# Designing a minibinder against a DUF7365 domain-containing protein

A lone tyrosine sits among the hydrophobic side chains of this largely helical target, a DUF7365 domain-containing protein. The starting design, an 89-residue minibinder, lays two helices along a surface that mixes such greasy stretches with charged patches.

Target sequence: MIHFTPEDISMMVGFIGILLGIYGNFKGSVVAQEKRMVVIEKDIENMRDFRLTAVRRLDNHDEQNKSLLILAEQVKALSEDMKELKALIQNKNN

Starting design: NLEDLIDDFLELSDIAIELADQLQKLHKEIEKAVDDLLDDNSDDNRKKVVKLFRKFLKLSKKFAKIMGQWLKALIKIPIQMVKEMKANS

Modelled complex:
Amino acid sequence: MIHFTPEDISMMVGFIGILLGIYGNFKGSVVAQEKRMVVIEKDIENMRDFRLTAVRRLDNHDEQNKSLLILAEQVKALSEDMKELKALIQNKNN
Amino acid sequence: NLEDLIDDFLELSDIAIELADQLQKLHKEIEKAVDDLLDDNSDDNRKKVVKLFRKFLKLSKKFAKIMGQWLKALIKIPIQMVKEMKANS
Repeated sequence: MIHFTPEDISMMVGFIGILLGIYGNFKGSVVAQEKRMVVIEKDIENMRDFRLTAVRRLDNHDEQNKSLLILAEQVKALSEDMKELKALIQNKNN
Repeated sequence: NLEDLIDDFLELSDIAIELADQLQKLHKEIEKAVDDLLDDNSDDNRKKVVKLFRKFLKLSKKFAKIMGQWLKALIKIPIQMVKEMKANS
């Protein structure tokens, strides 16, 4: 018999709060990169400045990639947990 | 019901994982393109780096949108759990 306690639900809510923080950071990075894209297009004719800009943008992508990896890991982990929960629900119903 | 909410969540999870994989591959392509640009500051190498940055931005916006939908689907699950706890008295 599957039984959800208030403690289980409270832990889910707390974890969702942490995920919202990580998602907010990732989304903020995407917004910042959109604003910077205008600058990159302006700089393309200055050969030296563009190479420095490209290196700096790659560094920003590295930071964004950390948030991406964390989000992807959490999606995978929660997906596995939800598959297990679904299987338990299906066994209980039949 | 709870099973339907889990199915919605799993569908979005599959999409998010695929987009994350595409972004990681594209990040490696960008690393190589920047390295090539540093070795040879040609018009072709500059245009390739700009093209890849633009593609990465477009895909990142799509991933952010999917992650927003994914989070909404996730939030519905504990809400449904509370409803089922009340129904079980």

All structures and binding effects here are computed estimates that only experiments could confirm. Substitutions are always in the binder, and each candidate is built on the running best and compared with it.

## 1. E31R + A64V

Is the E31R + A64V variant predicted to be the better binder here?

Result: Yes, predicted better. In helix 1, E31 lies near the like-charged target D62, whereas arginine forms a salt bridge with it. In helix 2, valine keeps alanine's backbone hydrogen bond to target Y23 and extends its packing from F26 to Y23, K27 and V30. Either substitution could help, and both are carried forward.

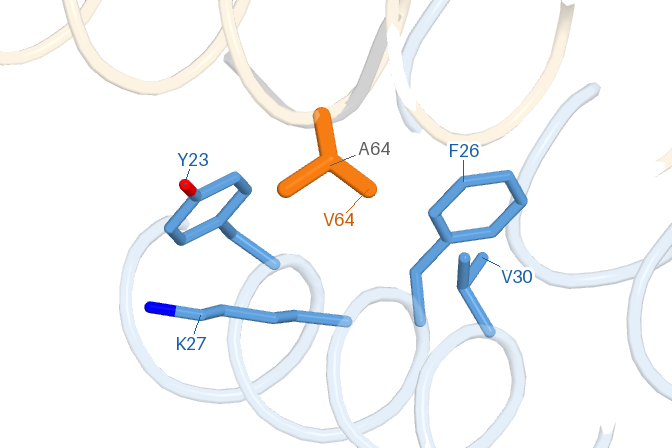
A64V beside target Y23, F26, K27 and V30, with the old side chain gray, the new one orange and target residues blue. The close-ups each come from a single predicted structure, whose polar contacts are dashed; the text counts only contacts that most of the models share.

## 2. F56M + E84H

Is my colleague right that F56M + E84H should bind more poorly than the running best?

Result: Yes, the prediction agrees. Binder F56 rests against target H61, while methionine only grazes Q33, H61 and Q64. Histidine at 84 gains packing on target F4, but that may not repay the lost aromatic contact.

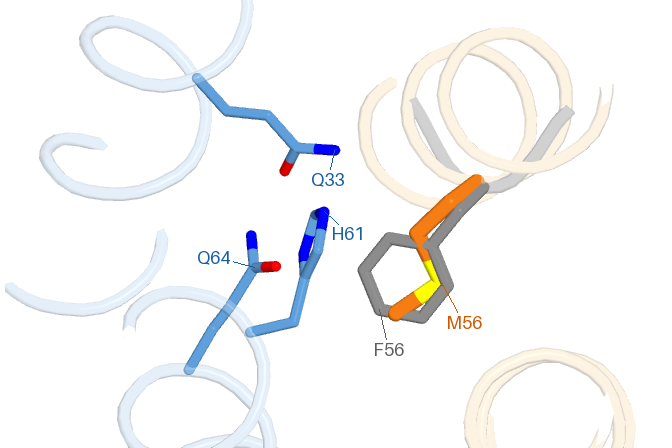
F56M with target Q33, H61 and Q64.

## 3. L38Y + N41L

What does L38Y + N41L do to predicted affinity?

Result: It lowers it. Tyrosine at 38 keeps target R51 but loses leucine's contact with V55. Leucine in the binder's loop adds target M47 and R48, though a greasy side chain may be a poor neighbor for arginines.

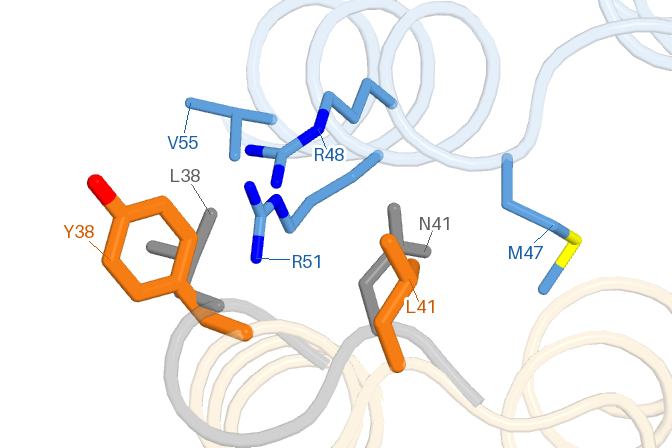
N41L and L38Y with target M47, R48, R51 and V55.

## 4. F9L + E84I

Is F9L + E84I expected to bind worse than the running best?

Result: No, it is predicted to be better. Leucine at 9 gives up target L78 but keeps M82. Isoleucine at 84 packs against target F4, which glutamate hardly reaches, plausibly suiting that nonpolar ring. Binder S13 and N88 also gain hydrogen bonds to target S79 and the I2 backbone, respectively. The pair joins the running best.

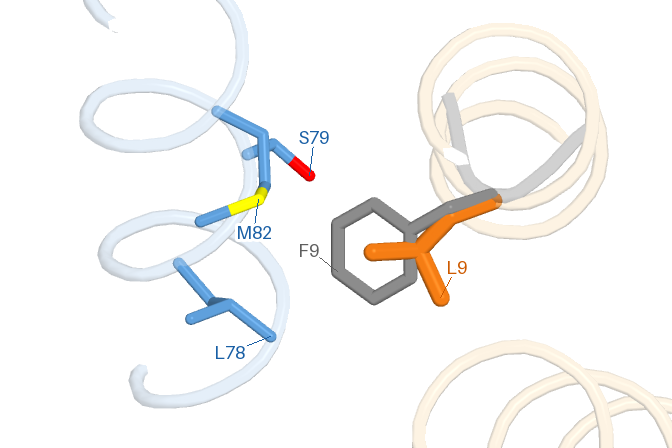
F9L with target L78, S79 and M82.

## 5. R31L + V50M

Is R31L + V50M predicted to be the better binder?

Result: No, predicted far worse. Leucine at 31 still meets target L58 but cannot form the salt bridge to D62. Methionine at 50 keeps target I44 and loses F50. Both losses may matter.

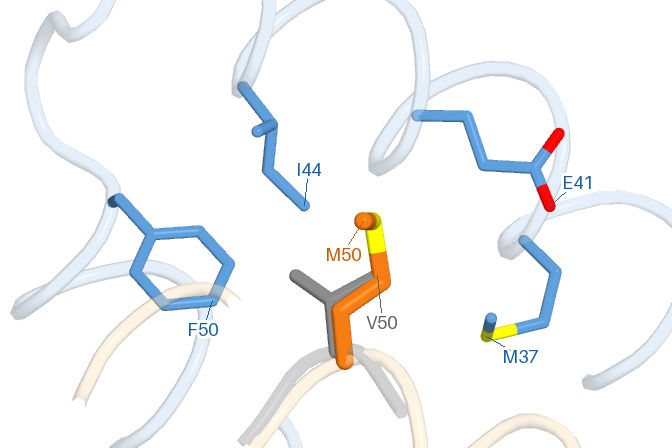
V50M with target M37, E41, I44 and F50.

## 6. R31A + R46H

My colleague expects R31A + R46H to weaken binding; is that so?

Result: Yes, it is modelled as weaker. Histidine at 46 adds target I44 and M47 to its F50 contact, but alanine at 31 removes the bridge to target D62. That recurring loss suggests the positive charge is useful.

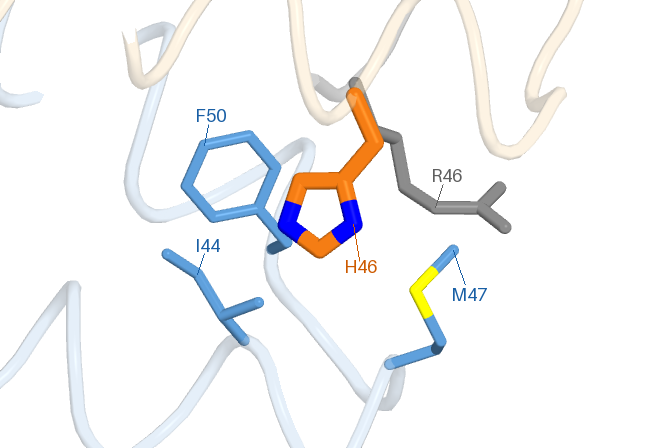
R46H with target I44, M47 and F50.

## 7. M67F + W70T

How does M67F + W70T change computed affinity?

Result: It lowers it sharply. Binder W70 spans target L19, V75 and L78, whereas threonine only brushes L78, probably leaving a hydrophobic gap. Phenylalanine at 67 keeps target Y23 and V75 and adds L71, without rescuing the pair.

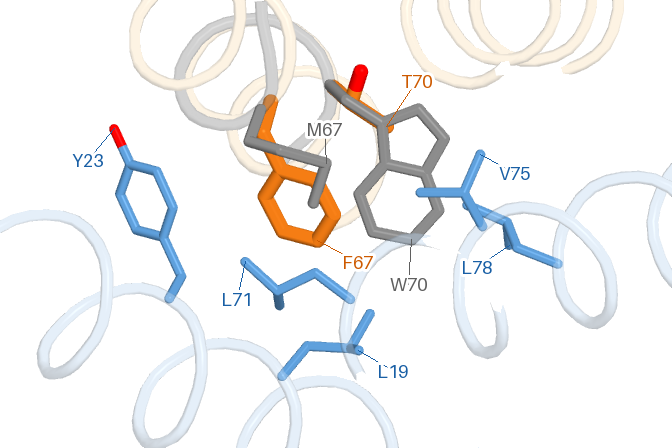
M67F and W70T with target L19, Y23, L71, V75 and L78.

## 8. F53I + R54G

Is F53I + R54G predicted to bind worse than the running best?

Result: Yes, worse. Binder F53 reaches target M37, F50, A54, R57 and H61, while isoleucine retains only M37. Glycine at 54 drops the salt bridge to target E41 and may also loosen the helix.

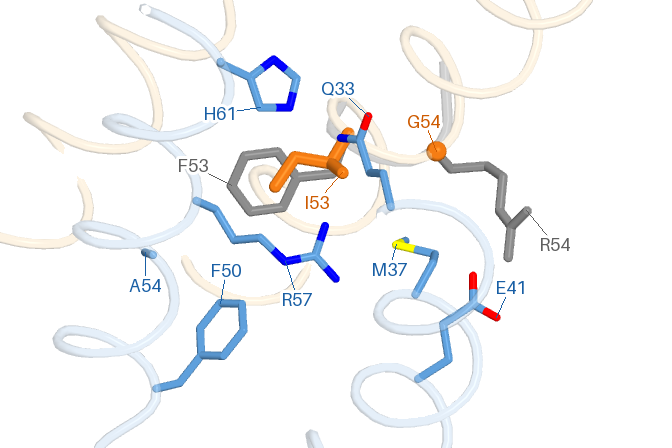
F53I and R54G with target Q33, M37, E41, F50, A54, R57 and H61.

## 9. R54H + M81Y

Does R54H + M81Y come out as the better binder?

Result: No, predicted much worse. Histidine trades the salt bridge to target E41 for a hydrogen bond and packing on M37. Tyrosine at 81 hydrogen-bonds to the target F4 backbone but loses M12. Binder I77, P78 and V82 also lose contacts, suggesting the ring disturbs its neighbors.

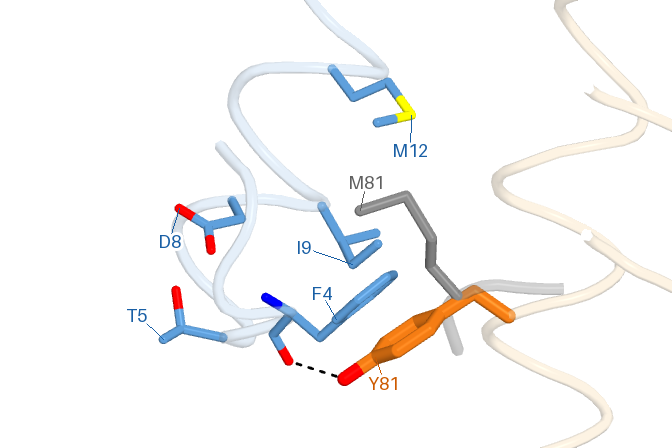
M81Y with target F4, T5, D8, I9 and M12.

## 10. G68L + W70F

Would you agree with my colleague that G68L + W70F should bind more poorly?

Result: Yes, the prediction supports your colleague. Leucine at 68, like glycine, scarcely meets target Y23. Phenylalanine at 70 holds target V75 and L78 but misses L19, so tryptophan's full reach appears valuable.

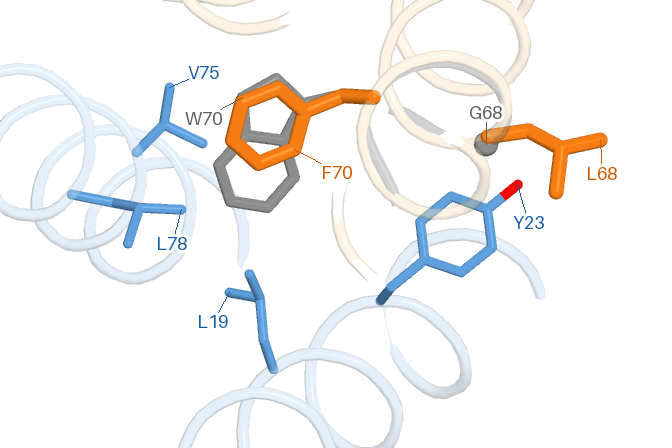
W70F and G68L with target L19, Y23, V75 and L78.

## 11. L2W + L9W

What happens to predicted affinity with L2W + L9W?

Result: It falls steeply. Tryptophan at 2 adds target L85 to F4 and I89, and tryptophan at 9 adds target L78 and S79 to M82. These gains do not explain the drop, though the bulky rings may fit awkwardly.

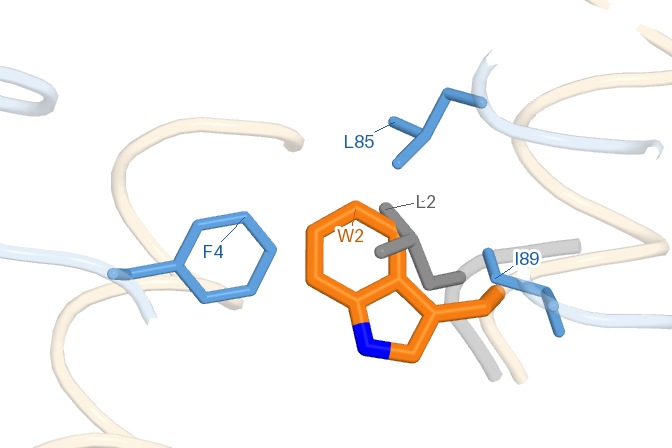
L2W with target F4, L85 and I89.

## 12. V50I + F56N

Is V50I + F56N modelled as a worse binder than the running best?

Result: Yes, worse. Isoleucine keeps valine's contacts with target I44 and F50, and asparagine still touches target H61, adding a hydrogen bond. The contacts give no clear reason, although both replacements of binder F56 remove an aromatic ring.

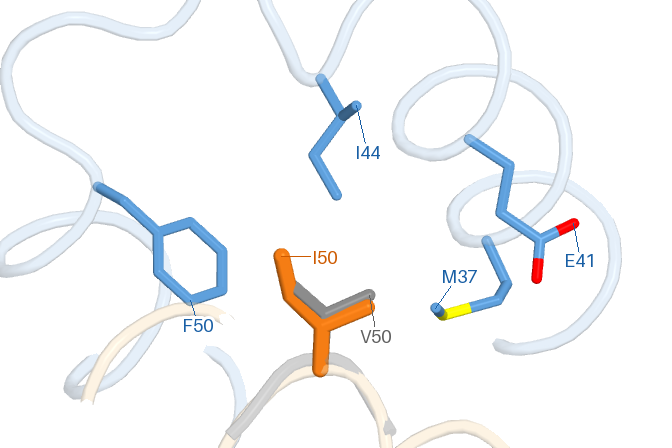
V50I with target M37, E41, I44 and F50.

## 13. N41D + V82I

Is N41D + V82I predicted to be the better binder?

Result: Yes, predicted better. Aspartate in the loop keeps asparagine's packing on target R51 and adds a salt bridge. Nearby, binder R46 gains hydrogen bonds to the backbone of target I44 and M47. Isoleucine at 82 meets target I9 as valine does. The new charge pair is a plausible cause, and both substitutions are carried forward.

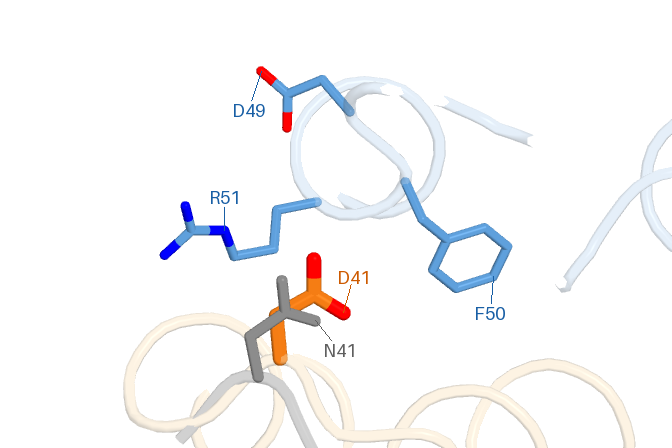
N41D with target D49, F50 and R51.

## 14. L37Y + R54H

Is it true, as my colleague thinks, that L37Y + R54H should weaken binding?

Result: Yes, and the predicted loss is large. Tyrosine keeps target F50 and R51 and hydrogen-bonds to the R51 backbone, but binder D41 loses its bridge to R51. Histidine at 54 gives up the bridge to target E41. Breaking both charge pairs is probably costly.

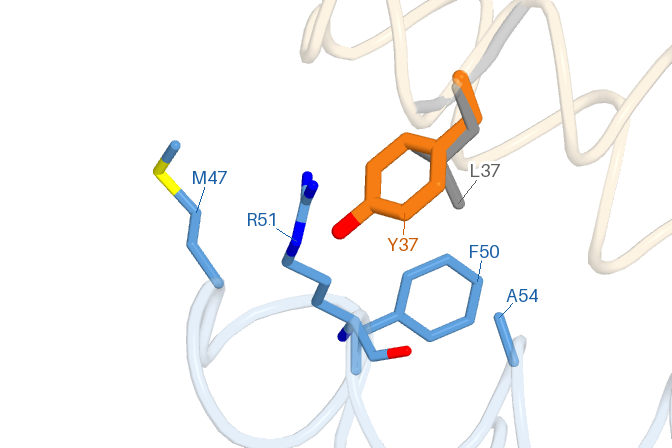
L37Y with target M47, F50, R51 and A54.

## 15. V34Y + L38W

What does V34Y + L38W do to computed affinity?

Result: It lowers it greatly. Tyrosine at 34 meets the same target A54 and L58 as valine. Tryptophan at 38 gains a backbone hydrogen bond to target R51 but, like tyrosine there earlier, loses V55. Binder V49 and V50 both leave target F50, suggesting the rings shift the fit.

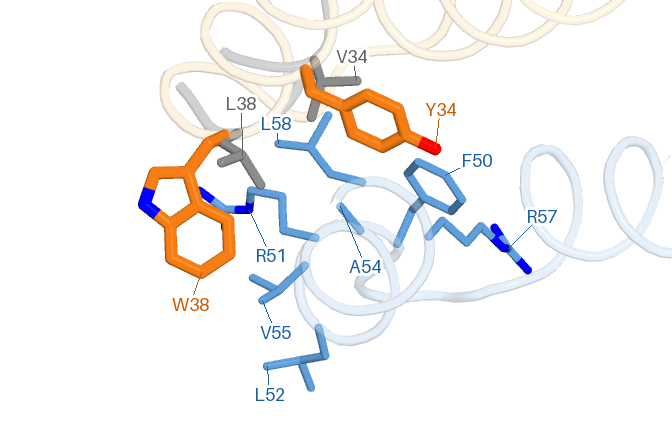
V34Y and L38W with target F50, R51, L52, A54, V55, R57 and L58.

## 16. L23W + L57T

Is L23W + L57T expected to bind worse than the running best?

Result: No, they are predicted to be comparable. Tryptophan at 23 adds target F26, Q64 and N65 to L68. Threonine at 57 loses target Q33 and M37 but hydrogen-bonds to R57. Gains and losses may cancel, and the running best stays.

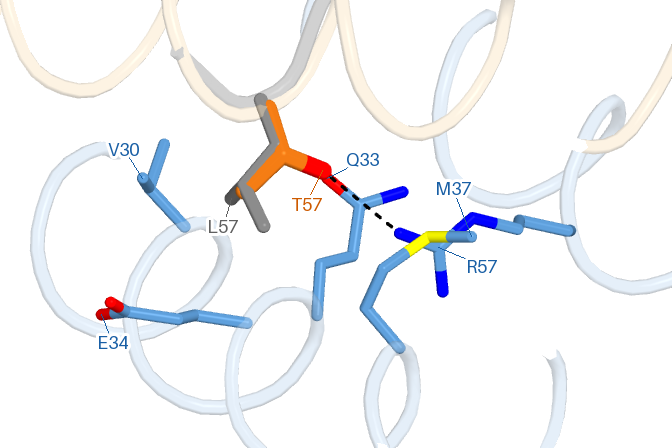
L57T with target V30, Q33, E34, M37 and R57.

## 17. R46D + V49Y

Is R46D + V49Y predicted to be the better binder?

Result: No, predicted far worse. Aspartate cannot donate arginine's hydrogen bonds to the target I44 and M47 backbone, and binder D41 loses its bridge to target R51. These losses probably outweigh the contact that tyrosine at 49 adds with target A54.

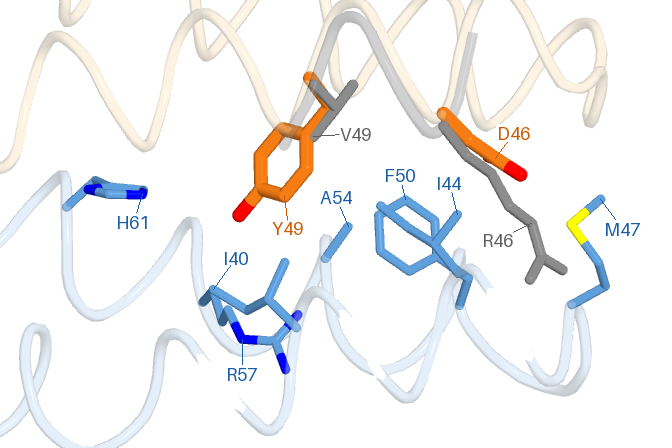
R46D and V49Y with target I40, I44, M47, F50, A54, R57 and H61.

## 18. L71I + I82V

My colleague suspects L71I + I82V would bind more poorly; what is your opinion?

Result: Predicted binding is comparable. Isoleucine at 71 still packs on target L20 and Y23, and valine at 82 on target I9. This hints that aspartate mattered more in candidate 13, though neither substitution is tested alone. The running best stays.

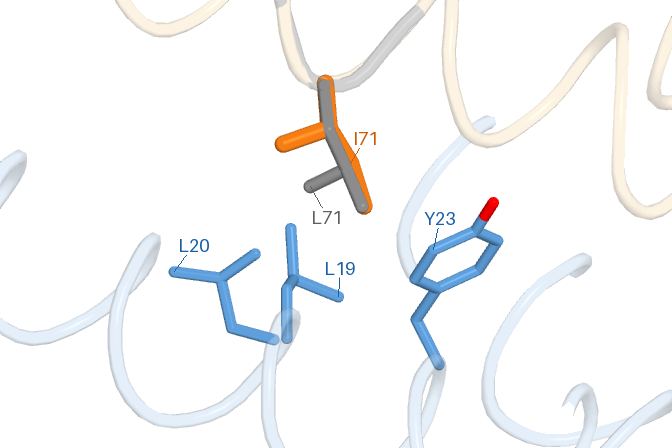
L71I with target L19, L20 and Y23.

## 19. R54K + V64A

What does R54K + V64A do to predicted affinity?

Result: It leaves it about unchanged. Lysine preserves the bridge to target E41, consistent with charge being what matters at 54. Alanine at 64 loses packing on target Y23, K27 and V30, so valine's extra contacts may be dispensable unless lysine compensates. Neither substitution is kept.

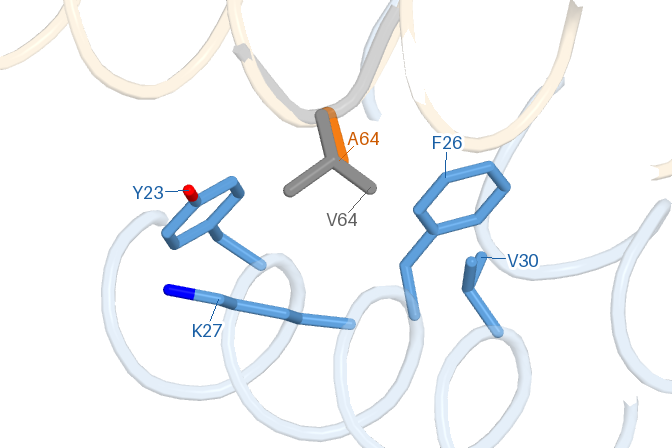
V64A with target Y23, F26, K27 and V30.

## What does this target want from a binder?

The overall best is candidate 13, carrying F9L + E31R + N41D + A64V + V82I + E84I. It is predicted to bind far better than the start, with a confidently modelled interface.

Final design: NLEDLIDDLLELSDIAIELADQLQKLHKEIRKAVDDLLDDDSDDNRKKVVKLFRKFLKLSKKFVKIMGQWLKALIKIPIQMIKIMKANS

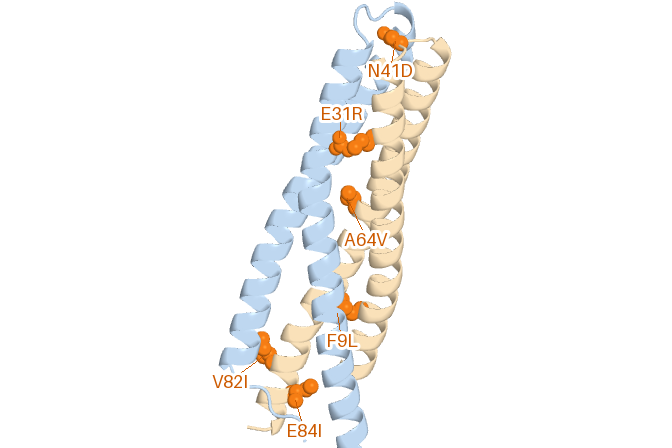
The whole final complex, target pale blue and binder pale orange, with side chains that differ from the start as orange spheres.

Because substitutions come in pairs, each position's role is an inference. The predictions favor complementary charges: binder arginine at 31 for target D62, aspartate at 41 for target R51, and arginine or lysine at 54 for target E41. Arginine at 46 suits the backbone of target I44 and M47.

They also favor keeping the binder's central aromatics, with F53 over target M37 and its neighbors, F56 against target H61, and W70 across target L19, V75 and L78. Aliphatic side chains suit binder positions 9 and 84, facing target M82 and F4, and positions 34, 37 and 38 along the target stretch from F50 to L58. Binder positions 64, 71 and 82 appear to tolerate modest aliphatic swaps.

The predictions argue against breaking the salt bridges, shrinking those aromatics, or placing large rings at binder positions 2, 9, 34, 37, 38, 49 and 81, where added contacts do not bring better computed binding.